Mutations in an antibody Fv against bacterial MsrB

The target was the bacterial peptide methionine sulfoxide reductase MsrB: MADDKTLTDAEWRERLSPEQYHVLREAGTERAFTGKYDKHYDAGEYYCAGCGAKLFASDAKYNSGCGWPAFTKPAEGEAVTEHRDTSFGMVRTEVVCSNCDGHLGHVFPDGPPDAGGMRYCINSASLSFEPDDTSGDDAD

The starting heavy (HC) and light (LC) chains, each numbered sequentially, were: VH: QVQLVQSGAEVKKPGASVKVSCKASGYTFDEYLMNWVRQAPGQGLEWMGEILIKFDIIYYDEKFQGRVTMTRDTSISTAYMELSRLRSDDTAVYYCARNDDEEGTQMEYWGQGTTVTVSS VL: DIQMTQSPSFLSASVGDRVTITCRASQSVRDLLAWYQQKPEKAPKRLIYKASNLDSGVPSRFSGSGSGTEFTLTISSLQPEDFATYYCQQGLLEQLTFGQGTKLEIK

Predicted complex (target, then binder):
């Protein structure tokens, strides 16, 4: 397994588009309502765009109205790591990919109470999506 | 019908602050974000920042960071922009503009503008 | 910041002319680009969103094209009411930027 935590900035810039690099490595953000996964609800899994680690599943995705992809929980509890974030004059809880430390977004305690009360508000630019393969493999 | 109605013209001295209001009607105020854009006389458009109304999430242009404050009052559907430590080069027309859709590039509806004059 | 450069800054043309205004981004903004028209002492008016979609009520002589870093606004046959200043604007990341503007004057 490649050790993505040791990649140089130049190697990340070669791997990532400028948009992905800004989000994952510079802790930037896409504008609300502009991300390709904001209104995306297909069945499947979401992976870190930087390192390919599985981060979220579609069954945890919901419409929070926040303008970014929102999830009630990560795919596994250790898939993401949380840090205190005081940037932009706000106090928030940053969420990063545990495998590569790429910035993903933030988590808030205002999520659906019956799904654990948490809202993971995640940049589309930090994710890649793989749809569930439910028909093609079976139907042959 | 979407409308954005801004507060009236202001004349200020250097070092003062100004707070411009933008009252929205014709839509659900907290489902959208509000941009602030200014234009000095004879100059181009300059983005100052945006506020996501529902969640009070704010992004400022770096050159205004530390001097600008954007707020809202959802009970009266009004957004505010306050600029402090005014200088003569802050003389401009200030606009609010609603951006609402998944496309992200759109300032679809604009207020009428508020002229702020900073005279030394 | 993503820098937006419009060309030309000034354009003199006659009624009936076809004009083209270009906008270049310092990095890809995908299709997250809008075009605005502004007449003196008026708020800007959106013409084009998402690079090529005409806003409701905008005459069909206006069109937008491009993606990535290069974008074009075209007016196929100028009318007297089209003499104005035109701005492009990118909205990819948290820092929005406008082009410097193109002033279109009657020749």
């Amino acid at each position: 397994m490649a050790d993505d935590k040791t990649l140089t900035d130049a190697e990340w810039r070669e791997r990532l588009s400028p948009e992905q690099y800004h989000v994952l490595r510079e802790a930037g953000t896409e504008r609300a309502f502009t991300g390709k996964y904001d209104k995306h609800y297909d069945a499947g899994e979401y992976y870190c765009a930087g390192c390919g680690a599985k981060l979220f599943a579609s069954d945890a995705k919901y419409n929070s109205g926040c303008g970014w992809p929102a999830f009630t929980k990560p795919a596994e509890g250790e898939a993401v790591t949380e840090h205190r974030d005081t940037s932009f004059g706000m106090v928030r809880t940053e969420v990063v990919c545990s495998n590569c430390d790429g910035h993903l977004g933030h988590v808030f305690p205002d999520g659906p109470p019956d799904a654990g009360g948490m809202r993971y508000c995640i940049n589309s630019a930090s994710l890649s999506f793989e749809p569930d393969d439910t028909s093609g493999d079976d139907a042959d | 019908q979407v409308q954005l109605v801004q507060s009236g013209a202001e004349v200020k001295k250097p070092g003062a602050s100004v707070k411009v209001s933008c009252k929205a009607s014709g839509y659900t105020f907290d489902e959208y974000l509000m941009n602030w854009v200014r234009q000095a006389p004879g100059q181009g458009l300059e983005w100052m920042g945006e506020i996501l109304i529902k969640f009070d999430i704010i992004y400022y242009d770096e050159k205004f960071q530390g001097r600008v404050t954007m707020t809202r009052d959802t009970s009266i559907s009004t957004a505010y922009m306050e600029l402090s430590r005014l200088r003569s080069d802050d003389t401009a027309v200030y606009y609010c503009a609603r951006n609402d859709d998944e496309e992200g590039t759109q300032m679809e509806y604009w207020g009428q503008g508020t002229t702020v004059t900073v005279s030394s | 910041d993503i820098q937006m450069t419009q060309s030309p800054s000034f354009l003199s043309a006659s009624v009936g002319d076809r004009v083209t205004i270009t906008c270049r981004a310092s990095q890809s903004v995908r299709d997250l680009l809008a075009w605005y028209q502004q007449k003196p002492e008026k708020a800007p008016k959106r013409l084009i969103y998402k690079a090529s979609n005409l806003d409701s009520g905008v005459p069909s002589r206006f069109s937008g094209s491009g993606s990535g870093t290069e974008f074009t606004l075209t007016i196929s046959s100028l009318q007297p009411e089209d003499f104005a200043t035109y701005y492009c604007q990118q909205g990819l990341l948290e820092q929005l930027t406008f082009g410097q503007g193109t002033k279109l004057e009657i020749k």

All structures and binding changes were predicted by computer, and none was measured in the lab.

The first variant combined HC G104F with LC L32F, and in silico it greatly underperformed the starting design, which stayed the template. HC G104 had grazed target R31, and LC L32 had rested on target T34. The variant could not be placed reliably on MsrB. The added rings may have crowded this patch, though either could have been responsible.

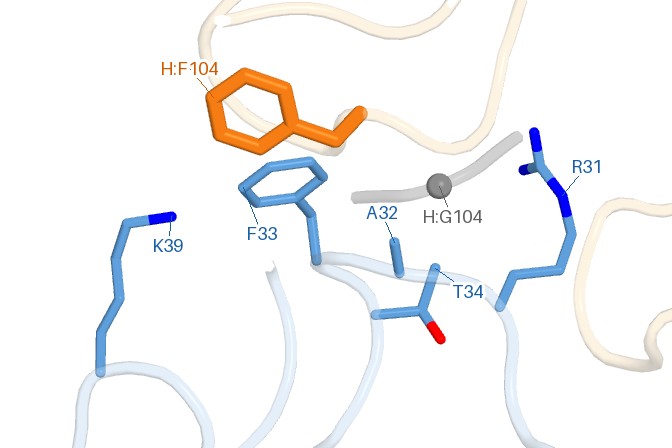
HC G104F overlaid on the template's pose, with the old side chain gray, the new one orange, and target R31, A32, F33 and T34 blue. Each close-up shows one of several predicted models, with close polar atoms joined by dashes; the text goes by what most predictions agree on, which may be fewer bonds.

LC E94L underperformed the template in silico by a wide margin. The glutamate had lain against target H22 and hydrogen bonded to it and to the backbone of target T29. With leucine, no dependable binding pose emerged, suggesting that this position needed a side chain able to hydrogen bond.

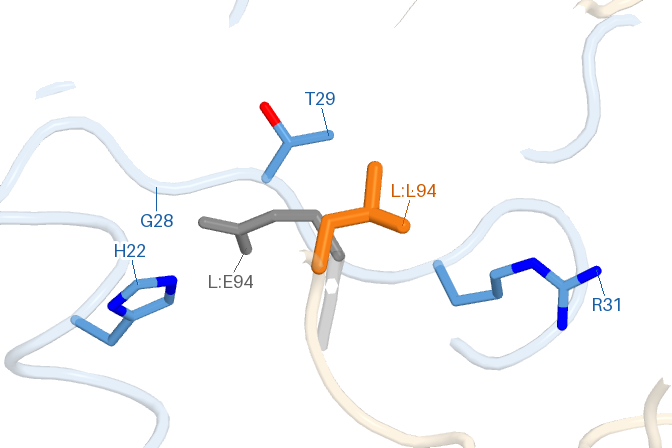
LC E94L with target H22, G28, T29 and R31.

Together, HC I57E and LC Q27I outperformed the template in silico, and both were carried forward. HC E57 kept the contact with target M90 and also reached target F108. LC I27 settled against target P18, a nonpolar ring that the glutamine had only brushed. Elsewhere, HC Y59 gained a hydrogen bond to target R92, and HC Y60 met target F88. Either mutation could have supplied the gain.

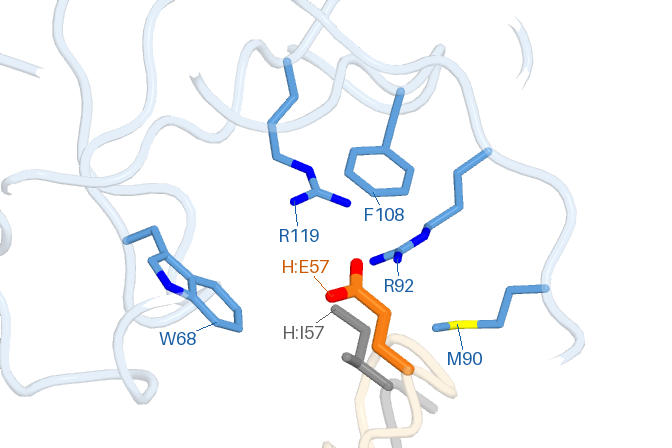
HC I57E among target W68, M90, R92 and F108.

A variant with HC E50N and LC L93R severely underperformed in silico. HC E50 had formed a salt bridge with target R31, and LC L93 had leaned on target H22. No reliable complex was predicted afterward. Removing an acid and adding a base both made the binder more positive, which plausibly suited the region around target R31 poorly.

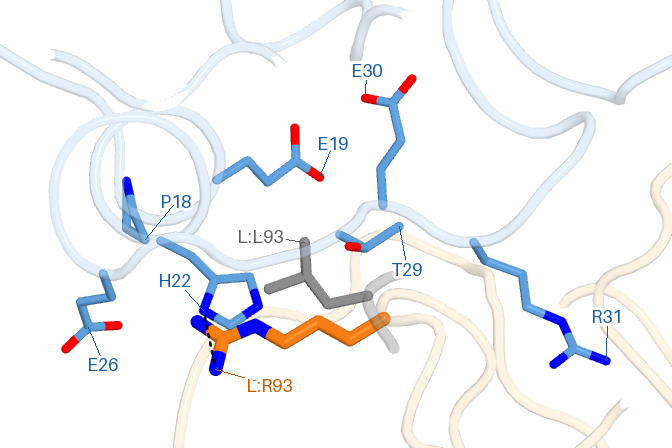
LC L93R near target E19, H22, E30 and R31.

On its own, LC G91E underperformed the template in silico. Like the glycine, the glutamate only skimmed target R31 and T34, forming no salt bridge. Meanwhile, LC R30 lost its hydrogen bond to the target T34 backbone, and LC E94 lost its packing against target H22. The new charge seemed to disturb its neighbors without finding a partner.

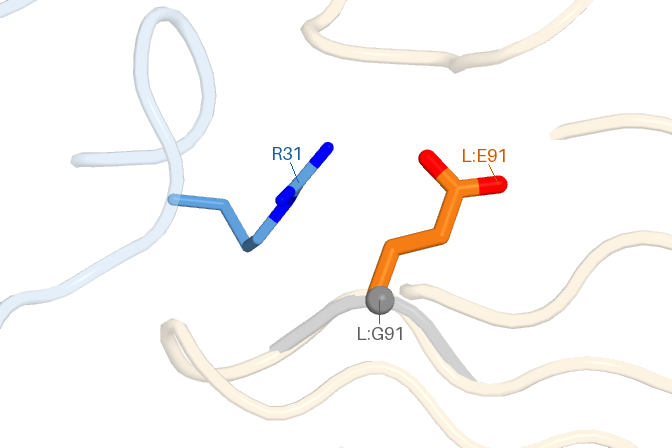
LC G91E beside target R31.

Combining HC T105Q, LC G91E and LC E94Y gave a variant that outperformed in silico and became the template. HC residue 105 traded contact with target T34 for packing against target F33 and a hydrogen bond from its own backbone to target R31. LC E91 now lay along target R31 and formed a salt bridge with it. LC Y94 gave up target H22 but kept the backbone pairing with target T29, covered target T29, E30 and R31, and hydrogen bonded to the target A32 backbone.

Unlike the earlier leucine, tyrosine offered both a broad ring and a polar tip. Since LC G91E had underperformed alone, its salt bridge apparently depended on one or both accompanying mutations, and no single change could be credited.

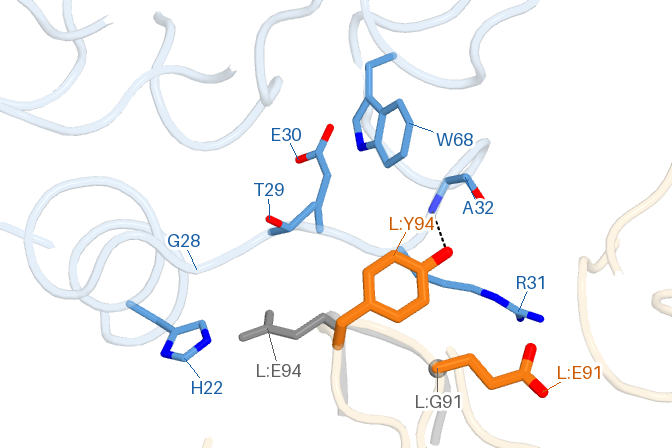
LC E94Y and LC G91E with target H22, T29, E30, R31 and A32.

HC I58V performed on a par with the template in silico and was not kept. Isoleucine had sat at the fringe of target F88 and M90, whereas valine packed against M90, and HC Q65 picked up target F88. The extra contact brought no clear predicted benefit.

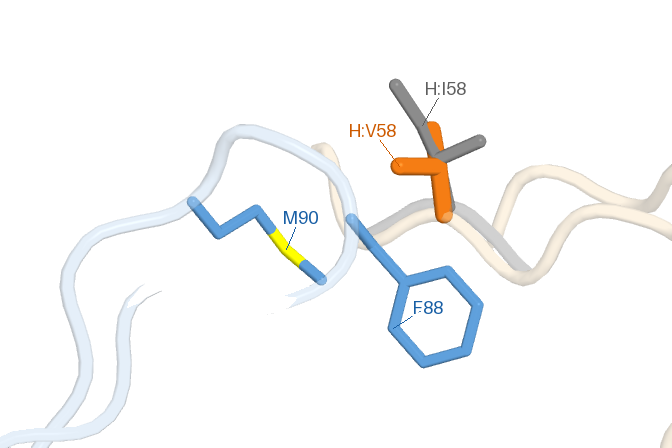
HC I58V next to target F88 and M90.

Restoring three starting residues through HC E57I, HC Q105T and LC I27Q made the design underperform heavily in silico. HC residue 57 still touched target M90, and LC residue 27 still touched target P18, but HC T105 held neither of the glutamine's contacts with target R31 and F33. That was the most visible loss, though not necessarily the cause.

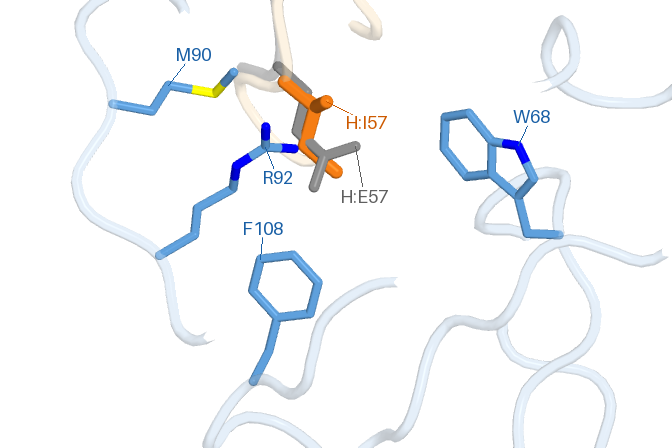
HC E57I with target W68, M90, R92 and F108.

The single mutation LC L93K greatly underperformed in silico. Leucine had contacted target H22 and E30, while lysine kept only H22. The salt bridge from LC E91 to target R31 gave way to a backbone hydrogen bond, LC L92 left target E19, and LC Y94 lost its bond to target A32. Despite the nearby target acids, a flexible positive side chain appeared to unsettle the whole CDR-L3 loop.

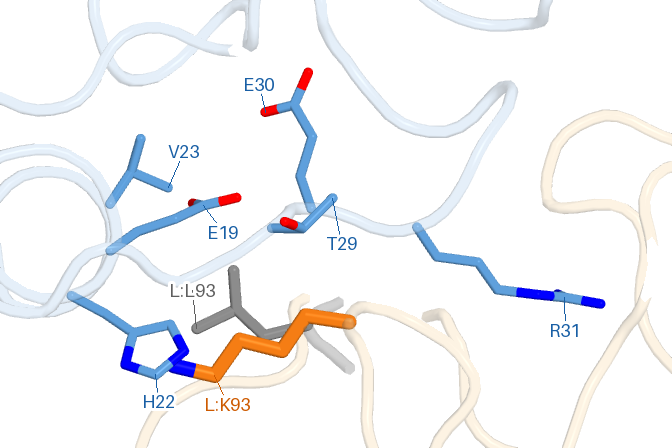
LC L93K among target E19, H22, E30 and R31.

With HC E57W and LC E91Q, the design underperformed sharply in silico. Tryptophan exchanged target M90 for target W68, R92 and F108, while HC Y59 lost its contact with W68 and its hydrogen bond to R92. LC Q91 stayed against target R31 but, being neutral, could not form the salt bridge. Both the missing charge and competition with HC Y59 were plausible causes.

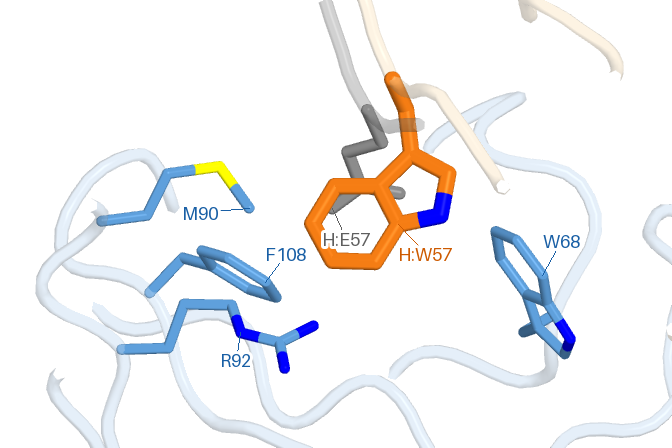
HC E57W beside target W68, M90, R92 and F108.

HC Y59I paired with LC I27V also underperformed by a large margin in silico. The tyrosine had spanned target T29, W68 and F88 and hydrogen bonded to target R92, whereas isoleucine scarcely reached T29 and W68. HC E57 left target M90 and formed a salt bridge with target R119. LC V27 remained on target P18, making the missing tyrosine the likelier explanation, although this pair did not isolate it.

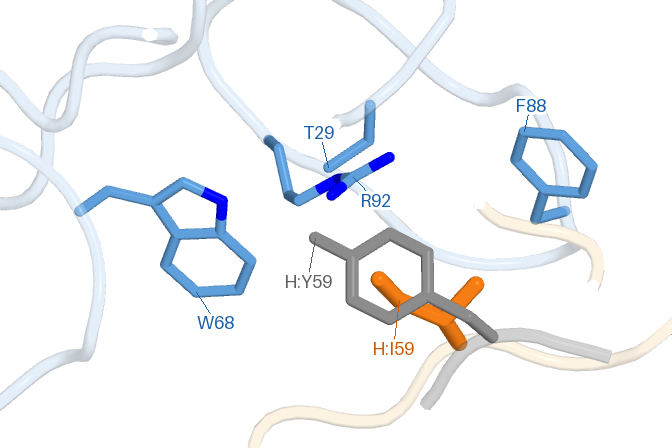
HC Y59I with target T29, W68, F88 and R92.

HC Y32H outperformed in silico and was adopted into the template. Neither tyrosine nor histidine at this CDR-H1 position touched the target consistently, and HC Q105 lost its contacts with target R31 and F33. The contacts did not explain the gain.

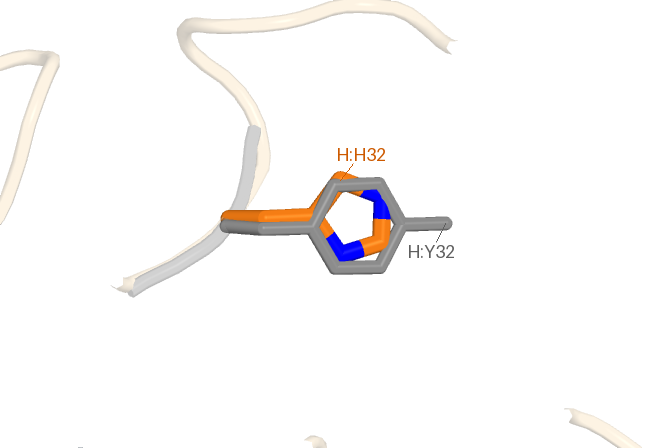
HC Y32H, with no target residue close enough to be drawn.

Tested alone, HC Y59V strongly underperformed the template in silico. Valine made no lasting contact, giving up the tyrosine's packing against target T29, W68 and F88 and its hydrogen bond to target R92. HC E57 also lost target M90 and the salt bridge it made with target R92 in this template, pairing with target R119 instead. The tyrosine probably both filled this site and helped position its neighbor, which a short branched side chain could not do.

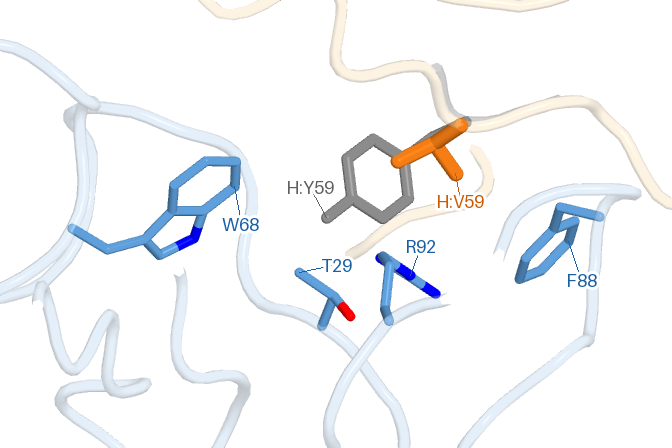
HC Y59V near target T29, W68, F88 and R92.

The reversion LC I27Q underperformed in silico. Both side chains rested on target P18, so no lost contact accounted for the drop. A nonpolar side chain may simply have matched the proline ring better than an amide did.

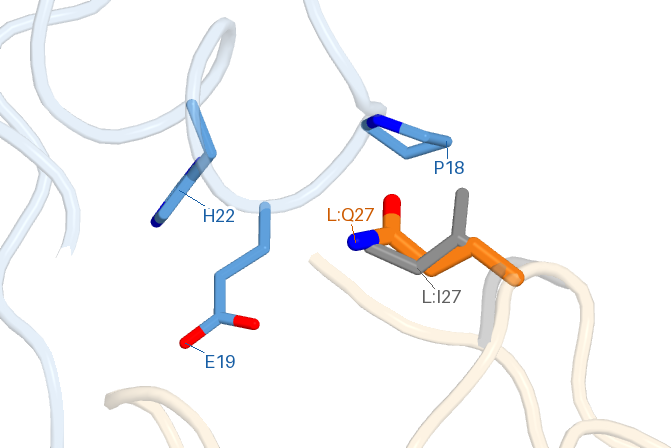
LC I27Q beside target P18, E19 and H22.

In silico, HC E57F underperformed the template. Glutamate had touched target W68 and M90 and formed a salt bridge with target R92. Phenylalanine kept W68 and added target F108, but lost M90 and the bridge. In keeping with the isoleucine and tryptophan variants, this suggested that an acid near target R92 was worth more than hydrophobic bulk.

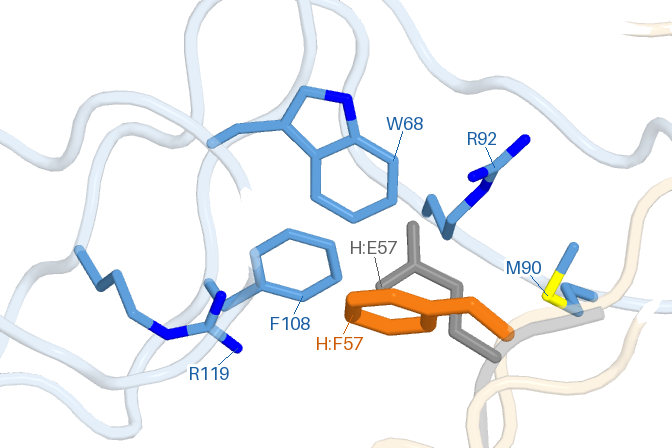
HC E57F among target W68, M90, R92, F108 and R119.

A variant carrying HC F55D and LC L96R greatly underperformed in silico. HC F55 had covered target G65, C66 and R119, and LC L96 had lain against target R31. The variant's position on MsrB was left uncertain. Aspartate lacked the ring's packing surface, and the new arginine may have repelled target R31, but the two effects could not be separated.

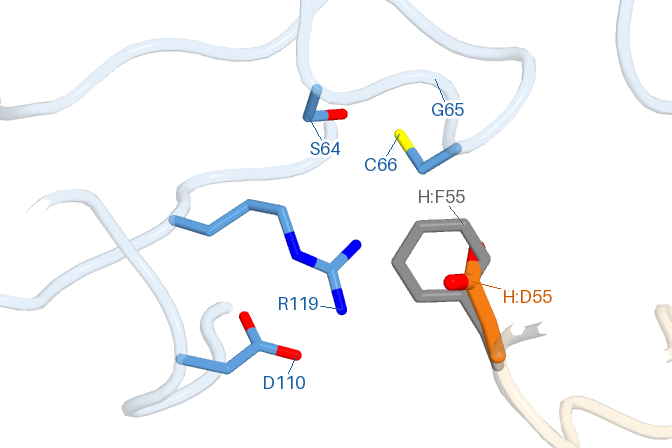
HC F55D overlaid on the template's pose, with target S64, G65, C66, D110 and R119.

The best design carried HC Y32H, I57E and T105Q with LC Q27I, G91E and E94Y. It far outperformed the starting design in silico and had a confidently predicted interface. Its sequence was: VH: QVQLVQSGAEVKKPGASVKVSCKASGYTFDEHLMNWVRQAPGQGLEWMGEILIKFDEIYYDEKFQGRVTMTRDTSISTAYMELSRLRSDDTAVYYCARNDDEEGQQMEYWGQGTTVTVSS VL: DIQMTQSPSFLSASVGDRVTITCRASISVRDLLAWYQQKPEKAPKRLIYKASNLDSGVPSRFSGSGSGTEFTLTISSLQPEDFATYYCQQELLYQLTFGQGTKLEIK

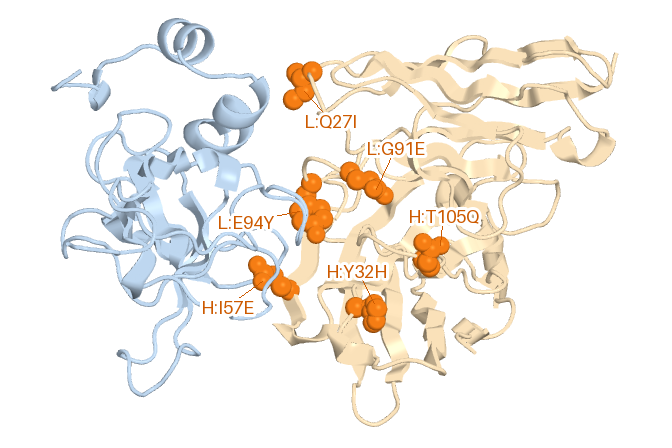
The whole final complex, with MsrB pale blue, the Fv pale orange, and side chains that differ from the start as orange spheres.

Overall, the predictions favored a binder that met the target's arginines with acids and packed closely around them. At target R31, this meant glutamates at HC 50 and LC 91, the latter only in suitable company, along with leucines at LC 93 and LC 96 and a tyrosine at LC 94 lying along target T29 to A32. Around target W68, F88, M90 and R92, they favored tyrosine at HC 59 and glutamate at HC 57, with HC F55 retained over target G65, C66 and R119. They also preferred a nonpolar isoleucine at LC 27 against target P18 and, for unclear reasons, histidine at HC 32.

The predictions argued against short branched residues at HC 59, hydrophobic replacements at HC 57, positive charge at LC 93 and leucine at LC 94. On the weaker evidence of combined mutations, they also disfavored neutralizing the acids at target R31, placing rings at HC 104 and LC 32, and putting aspartate at HC 55 with arginine at LC 96.